Designing a nanobody against a Marsarchaeota tRNA intron endonuclease domain

The target is the tRNA intron endonuclease catalytic domain-containing protein from Candidatus Marsarchaeota: MSSTLKDFWSIYSIYADLTDQGKKVAYDDELGCILQIKGEKRGYVPLSYDRPLTLKALVEKAKKLEELGWIAVLAIVDEHGTVTYYSVNTRPPSLELLN

The starting nanobody, numbered sequentially along the chain: EVQLVESGGGLVQPGGSLRLSCAASGFTTNSGLMAWFRQAPGKEREGVSGIFTSVDLTYYADSVKGRFTISSDNAKNTVYLQMNSLRPEDTAVYYCARFQRKKDESGNNKMFAYWGKGTLVTVSS

Computed backbone of the complex, before any changes:
């Protein structure tokens, strides 16, 4: 990923936080996600506090992860590098695709 | 305890090349984010390039893409910036930086930045 410095910062913050928790993780450049490669199969979608994904983009990425067998987790990074995690469930009642 | 020492700056003609080095101590370069910033006279410090070696990710500012290359030699605990096709607008003091996530005294994770003292690059006819 050769995007903005904030995207690079977000990926590093999440990786460091997960590693501090003792998780084994790897970054997948094609998916743009950090994948937990041991234990539970969680895929972490990075999001900077000032560059949010659209709801549509979030749902699309989460569905792709779920199709590949991963539990989708949104990882939000604030301006201080603090990471907050939210499990994403793409089953219909929680995320509605309305116009 | 964390120290960053830049070297390799100097005077060079337009179109020339320089290689900057950042020797690190007090931590290992195989973890954390290492970056180069620069500050030209009268301007704000700007990011130039960054490297996150544990996942082989690099970042380049648009103004330097294709001309600058960041790399690391973890055995020497050193990060490099190869600067090719230099232009007068690349004239600046170049700073090596390390960004590290650490807990503060309240137990909250925060990102800390460590800076070197800088090395001057002058690109002039």
């Amino acid at each position: 990923m050769s995007s903005t410095l904030k995207d690079f910062w977000s990926i590093y913050s999440i990786y460091a936080d997960l590693t501090d928790q003792g998780k084994k993780v790897a970054y997948d450049d094609e998916l743009g996600c950090i994948l937990q490669i041991k234990g539970e199969k969680r895929g972490y979608v990075p999001l900077s506090y000032d560059r949010p994904l659209t709801l549509k983009a979030l749902v699309e990425k989460a569905k792709k992860l779920e199709e590949l067998g991963w539990i989708a987790v949104l990882a939000i990074v604030d301006e201080h590098g603090t990471v907050t995690y939210y499990s994403v469930n793409t089953r219909p009642p929680s995320l509605e695709l309305l116009n | 305890e964390v120290q960053l020492v830049e070297s390799g700056g100097g005077l060079v003609q337009p179109g020339g090349s320089l290689r900057l080095s950042c020797a690190a101590s007090g931590f290992t370069t195989n973890s954390g984010l290492m970056a180069w910033f620069r500050q030209a006279p009268g301007k704000e410090r700007e990011g130039v390039s960054g490297i996150f070696t544990s996942v082989d990710l690099t970042y380049y500012a648009d103004s330097v893409k294709g001309r600058f290359t960041i790399s690391s030699d973890n055995a020497k605990n050193t990060v490099y910036l190869q600067m090719n096709s230099l232009r007068p607008e690349d004239t600046a003091v170049y700073y090596c930086a390390r960004f590290q996530r650490k807990k503060d005294e309240s137990g909250n994770n925060k990102m800390f930045a460590y800076w070197g003292k800088g090395t001057l690059v002058t690109v002039s006819s």

Every structure and effect here is predicted, and none rests on binding measurements.

1. Problem: Binder F52 in CDR2 rests against target F8, Y12 and Y15, while S54 grazes target Y15 and K110 grazes target H80. How do F to Y at position 52, S to N at 54 and K to Y at 110 change affinity? Solution: They probably lower it, so the parent sequence stays. No reliable complex emerges to explain why.

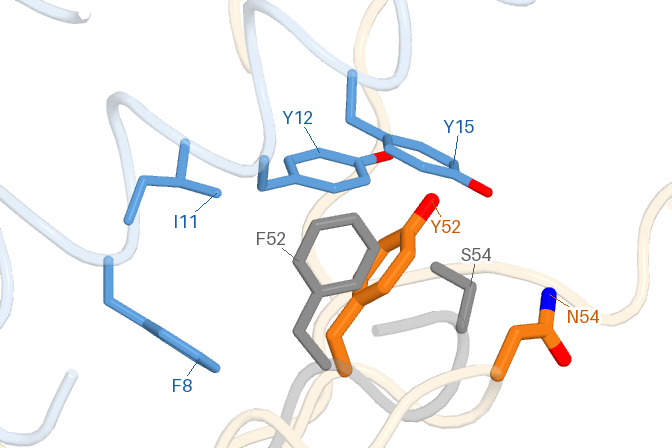
F to Y at 52 and S to N at 54 near target F8, Y12 and Y15, with old side chains gray, new ones orange and target residues blue. Throughout, dashed lines are the polar contacts of just the one model drawn; the discussion ignores those that don't recur across predictions.

2. Problem: Binder G32 skims target Y12, L57 contacts target F8, I11 and Y27, and M111 meets target W9, Y12, S13 and H80. Will G to R at position 32, L to Y at 57 and M to W at 111 strengthen engagement? Solution: No, the prediction is weaker, and they are dropped. The pose is uncertain, but three larger side chains may crowd the interface.

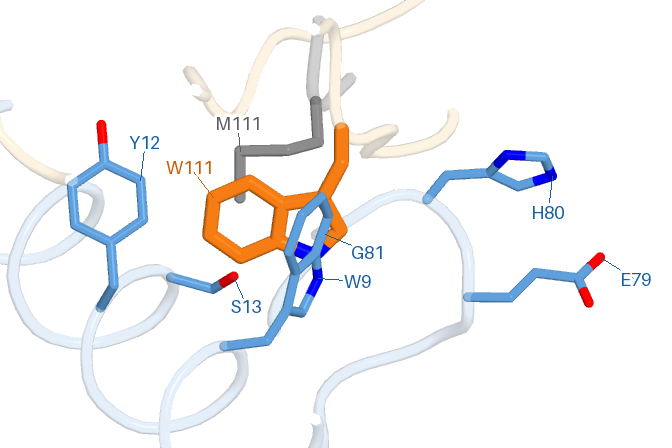
M to W at 111 near target W9, Y12 and H80.

3. Problem: Binder S31 has no lasting contact, L33 in CDR1 meets target F8 and Y12, and M111 keeps its original contacts. With S to N at position 31, L to F at 33 and M to Q at 111, is the binder less sticky? Solution: No, it is predicted to be stickier and becomes the parent sequence. N31 makes a backbone hydrogen bond to target Y12, and F33 adds target W9, which Q111 only brushes. The CDR1 gains plausibly outweigh the lost methionine contacts.

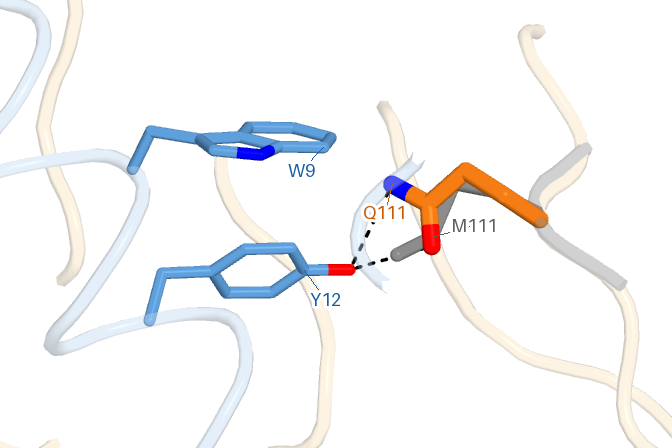
M to Q at 111 near target W9 and Y12.

4. Problem: Binder L57 lies against target F8 and I11, T58 grazes target F8, and F99 grazes target Y12. Should I worry about L to F at position 57, T to Y at 58 and F to Y at 99? Solution: Yes, binding is predicted to worsen greatly, so the parent sequence stands. Added bulk may be responsible, though no dependable pose shows it.

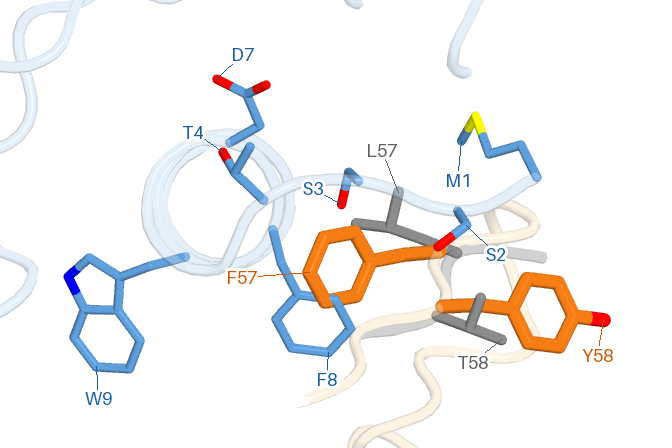
L to F at 57 and T to Y at 58 near target S3, T4 and F8.

5. Problem: Binder F52 contacts target F8, Y12 and Y15, T58 skims target F8, and N109 has no stable partner. What happens with F to H at position 52, T to D at 58 and N to S at 109? Solution: Binding probably deteriorates, and the variant is discarded. Its placement is unresolved, so the cause is unclear.

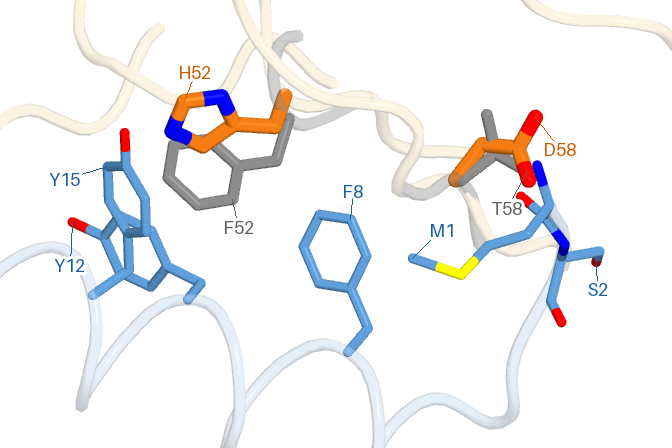
F to H at 52 and T to D at 58 near target F8, Y12 and Y15.

6. Problem: Binder S54 leans on target Y15, and T58 brushes target F8. Should I prioritize S to D at position 54 with T to I at 58? Solution: Yes, predicted binding rises, and both carry forward. The two positions keep their contacts and binder D62 reaches target M1, which hardly explains the gain.

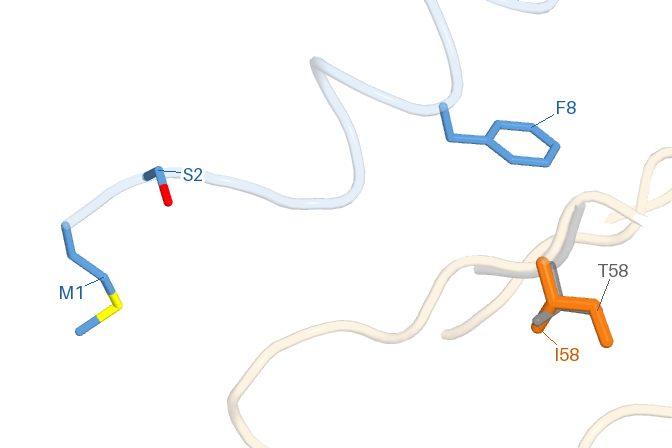
T to I at 58 near target M1, S2 and F8.

7. Problem: Binder L57 contacts target F8 and I11, and N109 in CDR3 meets target D20. How do L to Y at position 57 and N to H at 109 change affinity? Solution: They probably lower it and are not kept. The binder shifts, Y57 only grazes target Y27, H109 only grazes target D20 and H80, and binder N31 loses its hydrogen bonds. A ring may fit poorly at 57, consistent with variants 2 and 4.

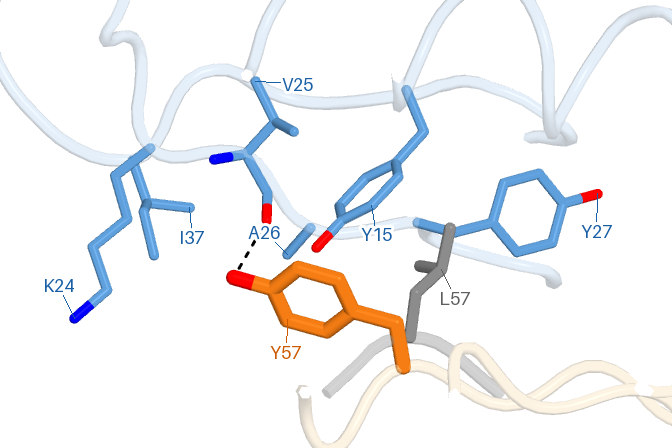
L to Y at 57 near target Y15 and Y27.

8. Problem: Binder F52 meets target F8, Y12 and Y15, Y59 covers target T4, L5 and F8, and R101 forms salt bridges with target D17 and D20. Will F to I at position 52, Y to G at 59 and R to Y at 101 strengthen engagement? Solution: No, it is expected to be far weaker, leaving the parent sequence in place. No trustworthy pose results, but removing a broad ring and a paired charge is plausibly costly.

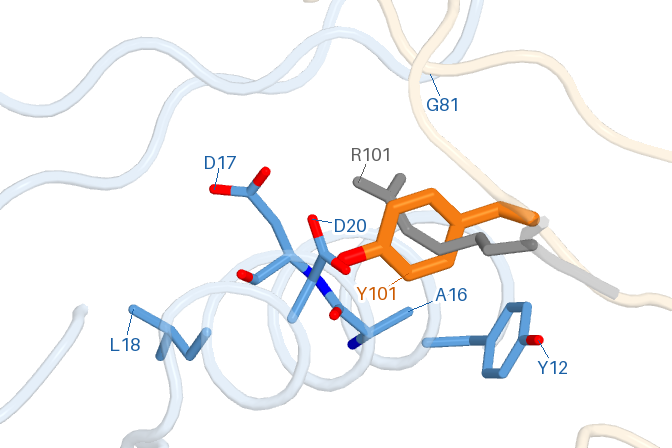
R to Y at 101 near target D17 and D20.

9. Problem: Binder V55 touches target Y15 and Y27, and R101 pairs with target D17 and D20. With V to R at position 55 and R to L at 101, is the binder less sticky? Solution: Yes, much less in the prediction, so neither is kept. The pose moves, R55 finds no steady partner, and L101 settles against target W9, Y12 and S13. Those contacts apparently cannot replace charge pairing.

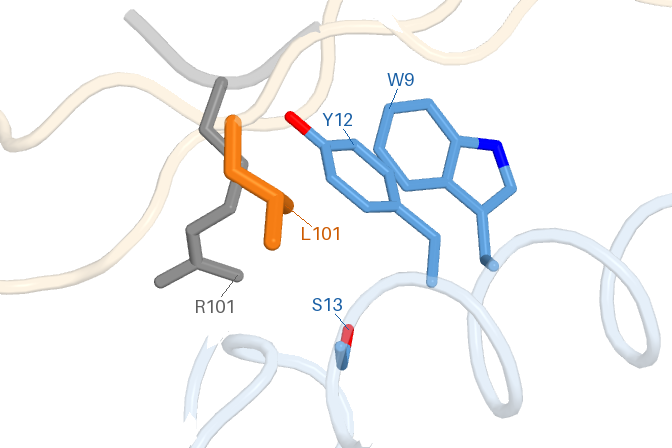
R to L at 101 near target W9, Y12 and S13.

10. Problem: Binder F52 sits against target F8, Y12 and Y15, while F99 skims target Y12. Might F to T at position 52 and F to L at 99 wreck binding? Solution: No, they are predicted to enhance it and enter the parent sequence. T52 retains only target Y15, but L99 reaches target L5, F8, W9 and Y12. Binder A35 and F37 gain target F8, and binder G47 bonds backbone to backbone with target S3. Shedding two rings may let the binder reseat more snugly.

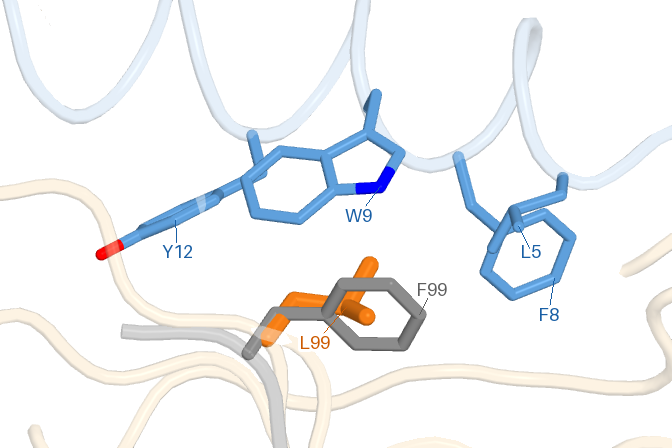
F to L at 99 near target L5, F8, W9 and Y12.

11. Problem: Binder V55 now lacks a steady contact, N109 hydrogen-bonds to target T82, and F112 brushes target W9. What happens with V to G at position 55, N to Y at 109 and F to Y at 112? Solution: Binding probably improves, giving a new parent sequence. G55 stays free, Y112 still brushes target W9, and Y109 lightly touches target D17, D20, H80, G81 and T82. That wider reach may help, but no substitution is isolated.

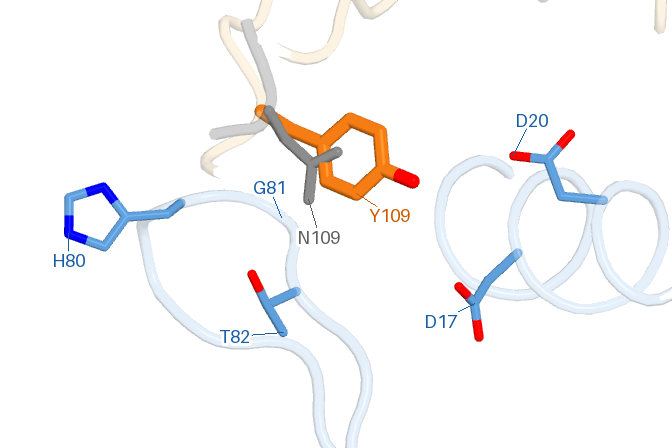
N to Y at 109 near target D20, H80 and T82.

12. Problem: Binder D56 contacts target Y15 and forms a salt bridge with target K24, while A113 grazes target W9. Should I prioritize D to L at position 56 with A to D at 113? Solution: No, predicted binding falls, so the parent sequence remains. L56 only skims target Y15, A26 and Y27, and D113 skims target L5 and W9. Losing the K24 bridge, and binder R101's bridge to target D20, may explain it.

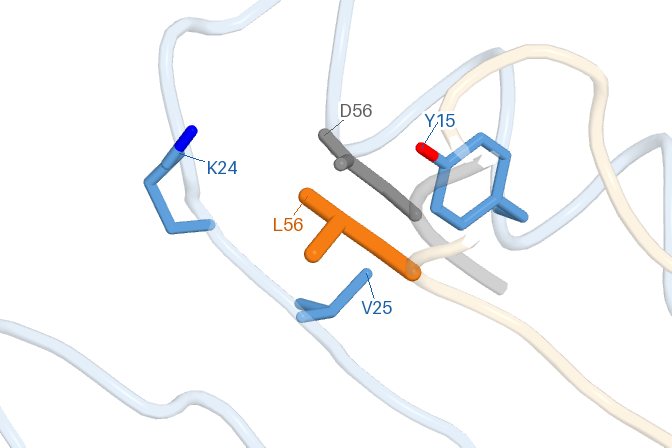
D to L at 56 near target Y15 and K24.

13. Problem: Binder Y59 hydrogen-bonds to target S3 and contacts F8, I11 and Y27 there. Binder L99 meets target L5, F8 and W9, and Y112 grazes that W9. How do Y to W at position 59, L to I at 99 and Y to M at 112 change affinity? Solution: They probably lower it sharply and are set aside. W59 loses the hydrogen bond and target I11 and Y27, I99 keeps only target W9, and M112 loses contact. Side-chain shape seems to matter alongside hydrophobicity.

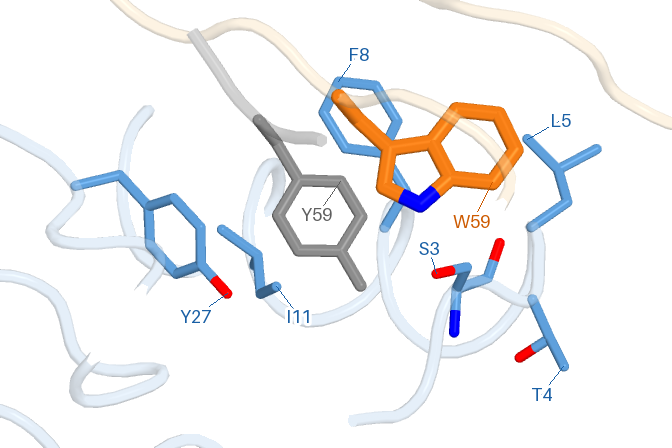
Y to W at 59 near target S3, F8 and Y27.

14. Problem: Binder F33 contacts target F8 and Y12, Q100 skims target W9 and Y12, and Y112 skims that W9. Will F to L at position 33, Q to L at 100 and Y to L at 112 strengthen engagement? Solution: No, it is modelled as weaker, and they are dropped. L33 and L100 keep the same partners, but L112 has none, and binder N31 and Y59 lose hydrogen bonds. Leucine may cover this aromatic surface less fully.

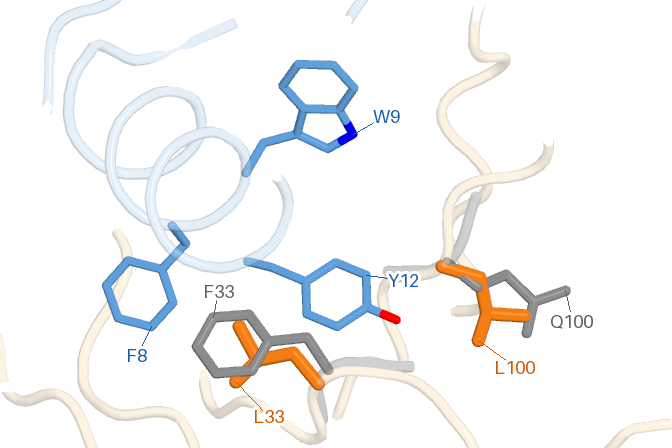
F to L at 33 and Q to L at 100 near target F8, W9 and Y12.

15. Problem: Binder Q100 brushes target W9 and Y12, and A113 brushes that W9. With Q to T at position 100 and A to D at 113, is the binder less sticky? Solution: No, it is predicted to be about equally sticky, and the parent sequence stays. Both positions still touch only lightly, suggesting a tolerant edge of the interface.

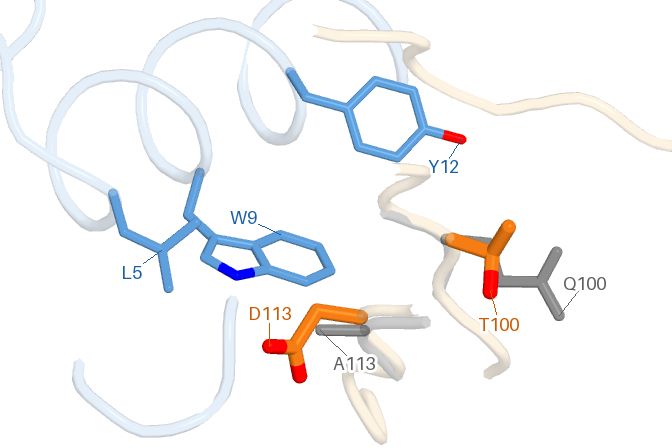
Q to T at 100 and A to D at 113 near target L5, W9 and Y12.

16. Problem: Binder T53 has no lasting contact, and D56 pairs with target K24. Should I worry about T to S at position 53 with D to L at 56? Solution: No, predicted binding is roughly unchanged, so the parent sequence is retained. S53 remains free, while L56 meets target K24 and A26 and bonds backbone to backbone with target Y27, perhaps offsetting the lost salt bridge.

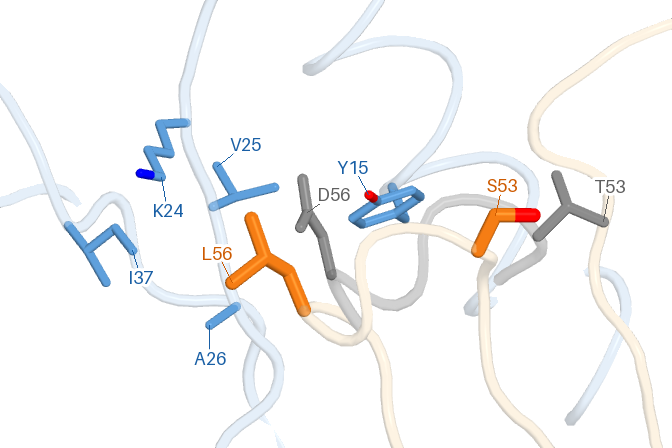
D to L at 56 and T to S at 53 near target Y15, K24 and A26.

17. Problem: Binder G32 grazes target Y12, and D56 meets target Y15 and K24. What happens with G to S at position 32 and D to L at 56? Solution: Binding probably deteriorates, and neither carries forward. S32 still grazes target Y12, while L56 touches only target K24. Here the salt bridge goes without the backbone bond that may compensate in variant 16.

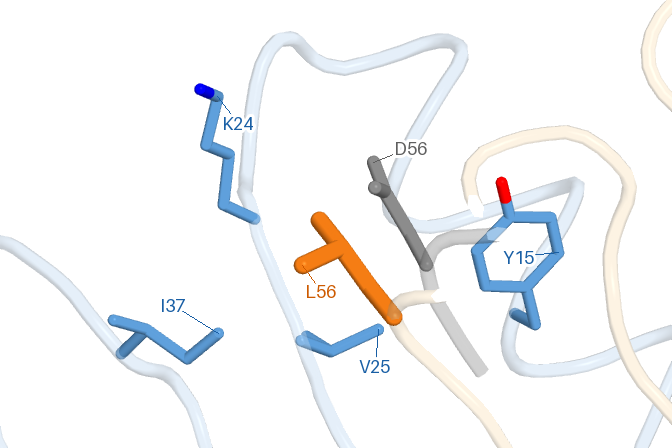
D to L at 56 near target Y15 and K24.

18. Problem: Binder L57 nestles among target I11, Y15, Y27 and I34, Y59 meets target S3, F8, I11 and Y27, and Y112 brushes target W9. Should I prioritize L to D at position 57, Y to D at 59 and Y to I at 112? Solution: No, predicted binding falls steeply, and the parent sequence holds. No credible pose forms, plausibly because burying two carboxylates against a hydrophobic patch is costly.

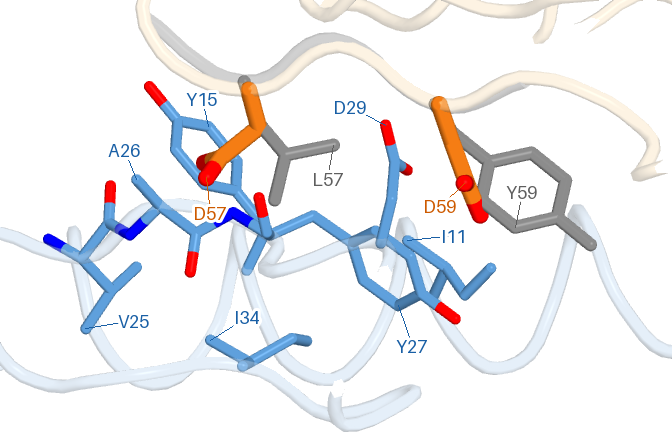
Y to D at 59 and L to D at 57 near target I11, Y27 and I34.

19. Problem: Binder T52 touches target Y15, L57 contacts target I11, Y15, Y27 and I34, and R101 pairs with target D20. How do T to L at position 52, L to I at 57 and R to Q at 101 change affinity? Solution: They probably lower it greatly and are not kept. L52 retains target Y15, I57 loses target I34, and Q101 trades the salt bridge for a hydrogen bond to target S13. Binder G47 and Y59 also lose their bonds to target S3. The missing charge is a likely contributor, as in variants 8 and 9.

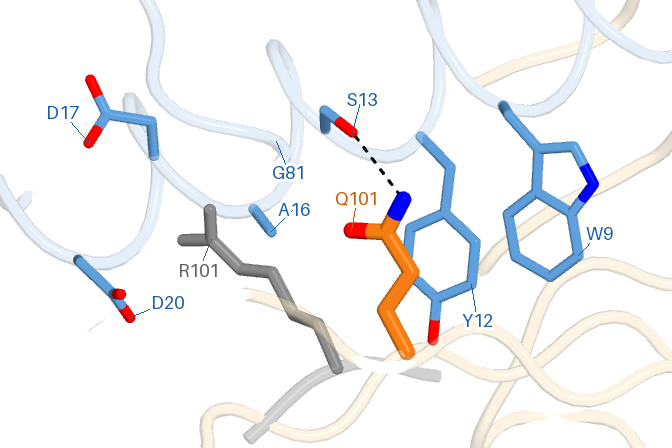
R to Q at 101 near target S13, D17 and D20.

The best design is variant 11, which also carries the substitutions of variants 3, 6 and 10. It has a confidently modelled interface and is predicted to bind far better than the start: EVQLVESGGGLVQPGGSLRLSCAASGFTTNNGFMAWFRQAPGKEREGVSGITTDGDLIYYADSVKGRFTISSDNAKNTVYLQMNSLRPEDTAVYYCARLQRKKDESGNYKQYAYWGKGTLVTVSS

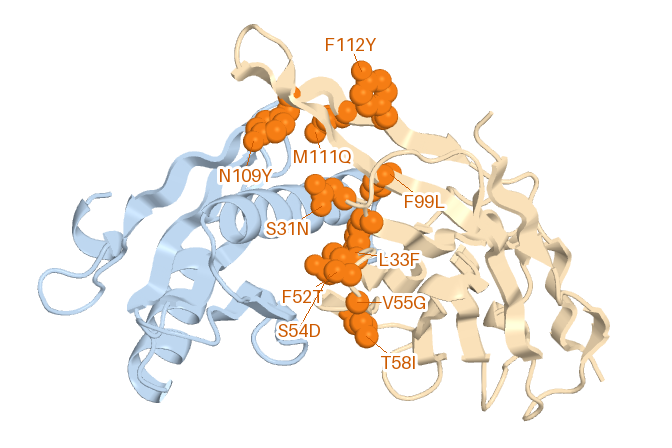
The final complex, with the target pale blue, the binder pale orange and side chains that differ from the start as orange spheres.

The predictions favor close hydrophobic cover of the target's helical residues L5, F8, W9 and Y12, supplied by binder F33, A35, F37 and L99. They favor leucine at binder position 57 against target I11, Y15, Y27 and I34, and tyrosine at 59, which both covers hydrophobic surface and hydrogen-bonds to target S3. Small, polar T52 and D54 in the binder suit target Y15.

Around this core, they favor a positive charge at binder position 101 for target D20 and, less firmly, aspartate at 56 for target K24. They disfavor rings at 57, acids at 57 and 59, and replacing Y59 or R101. Because every variant combines substitutions, these preferences for individual positions remain inferences.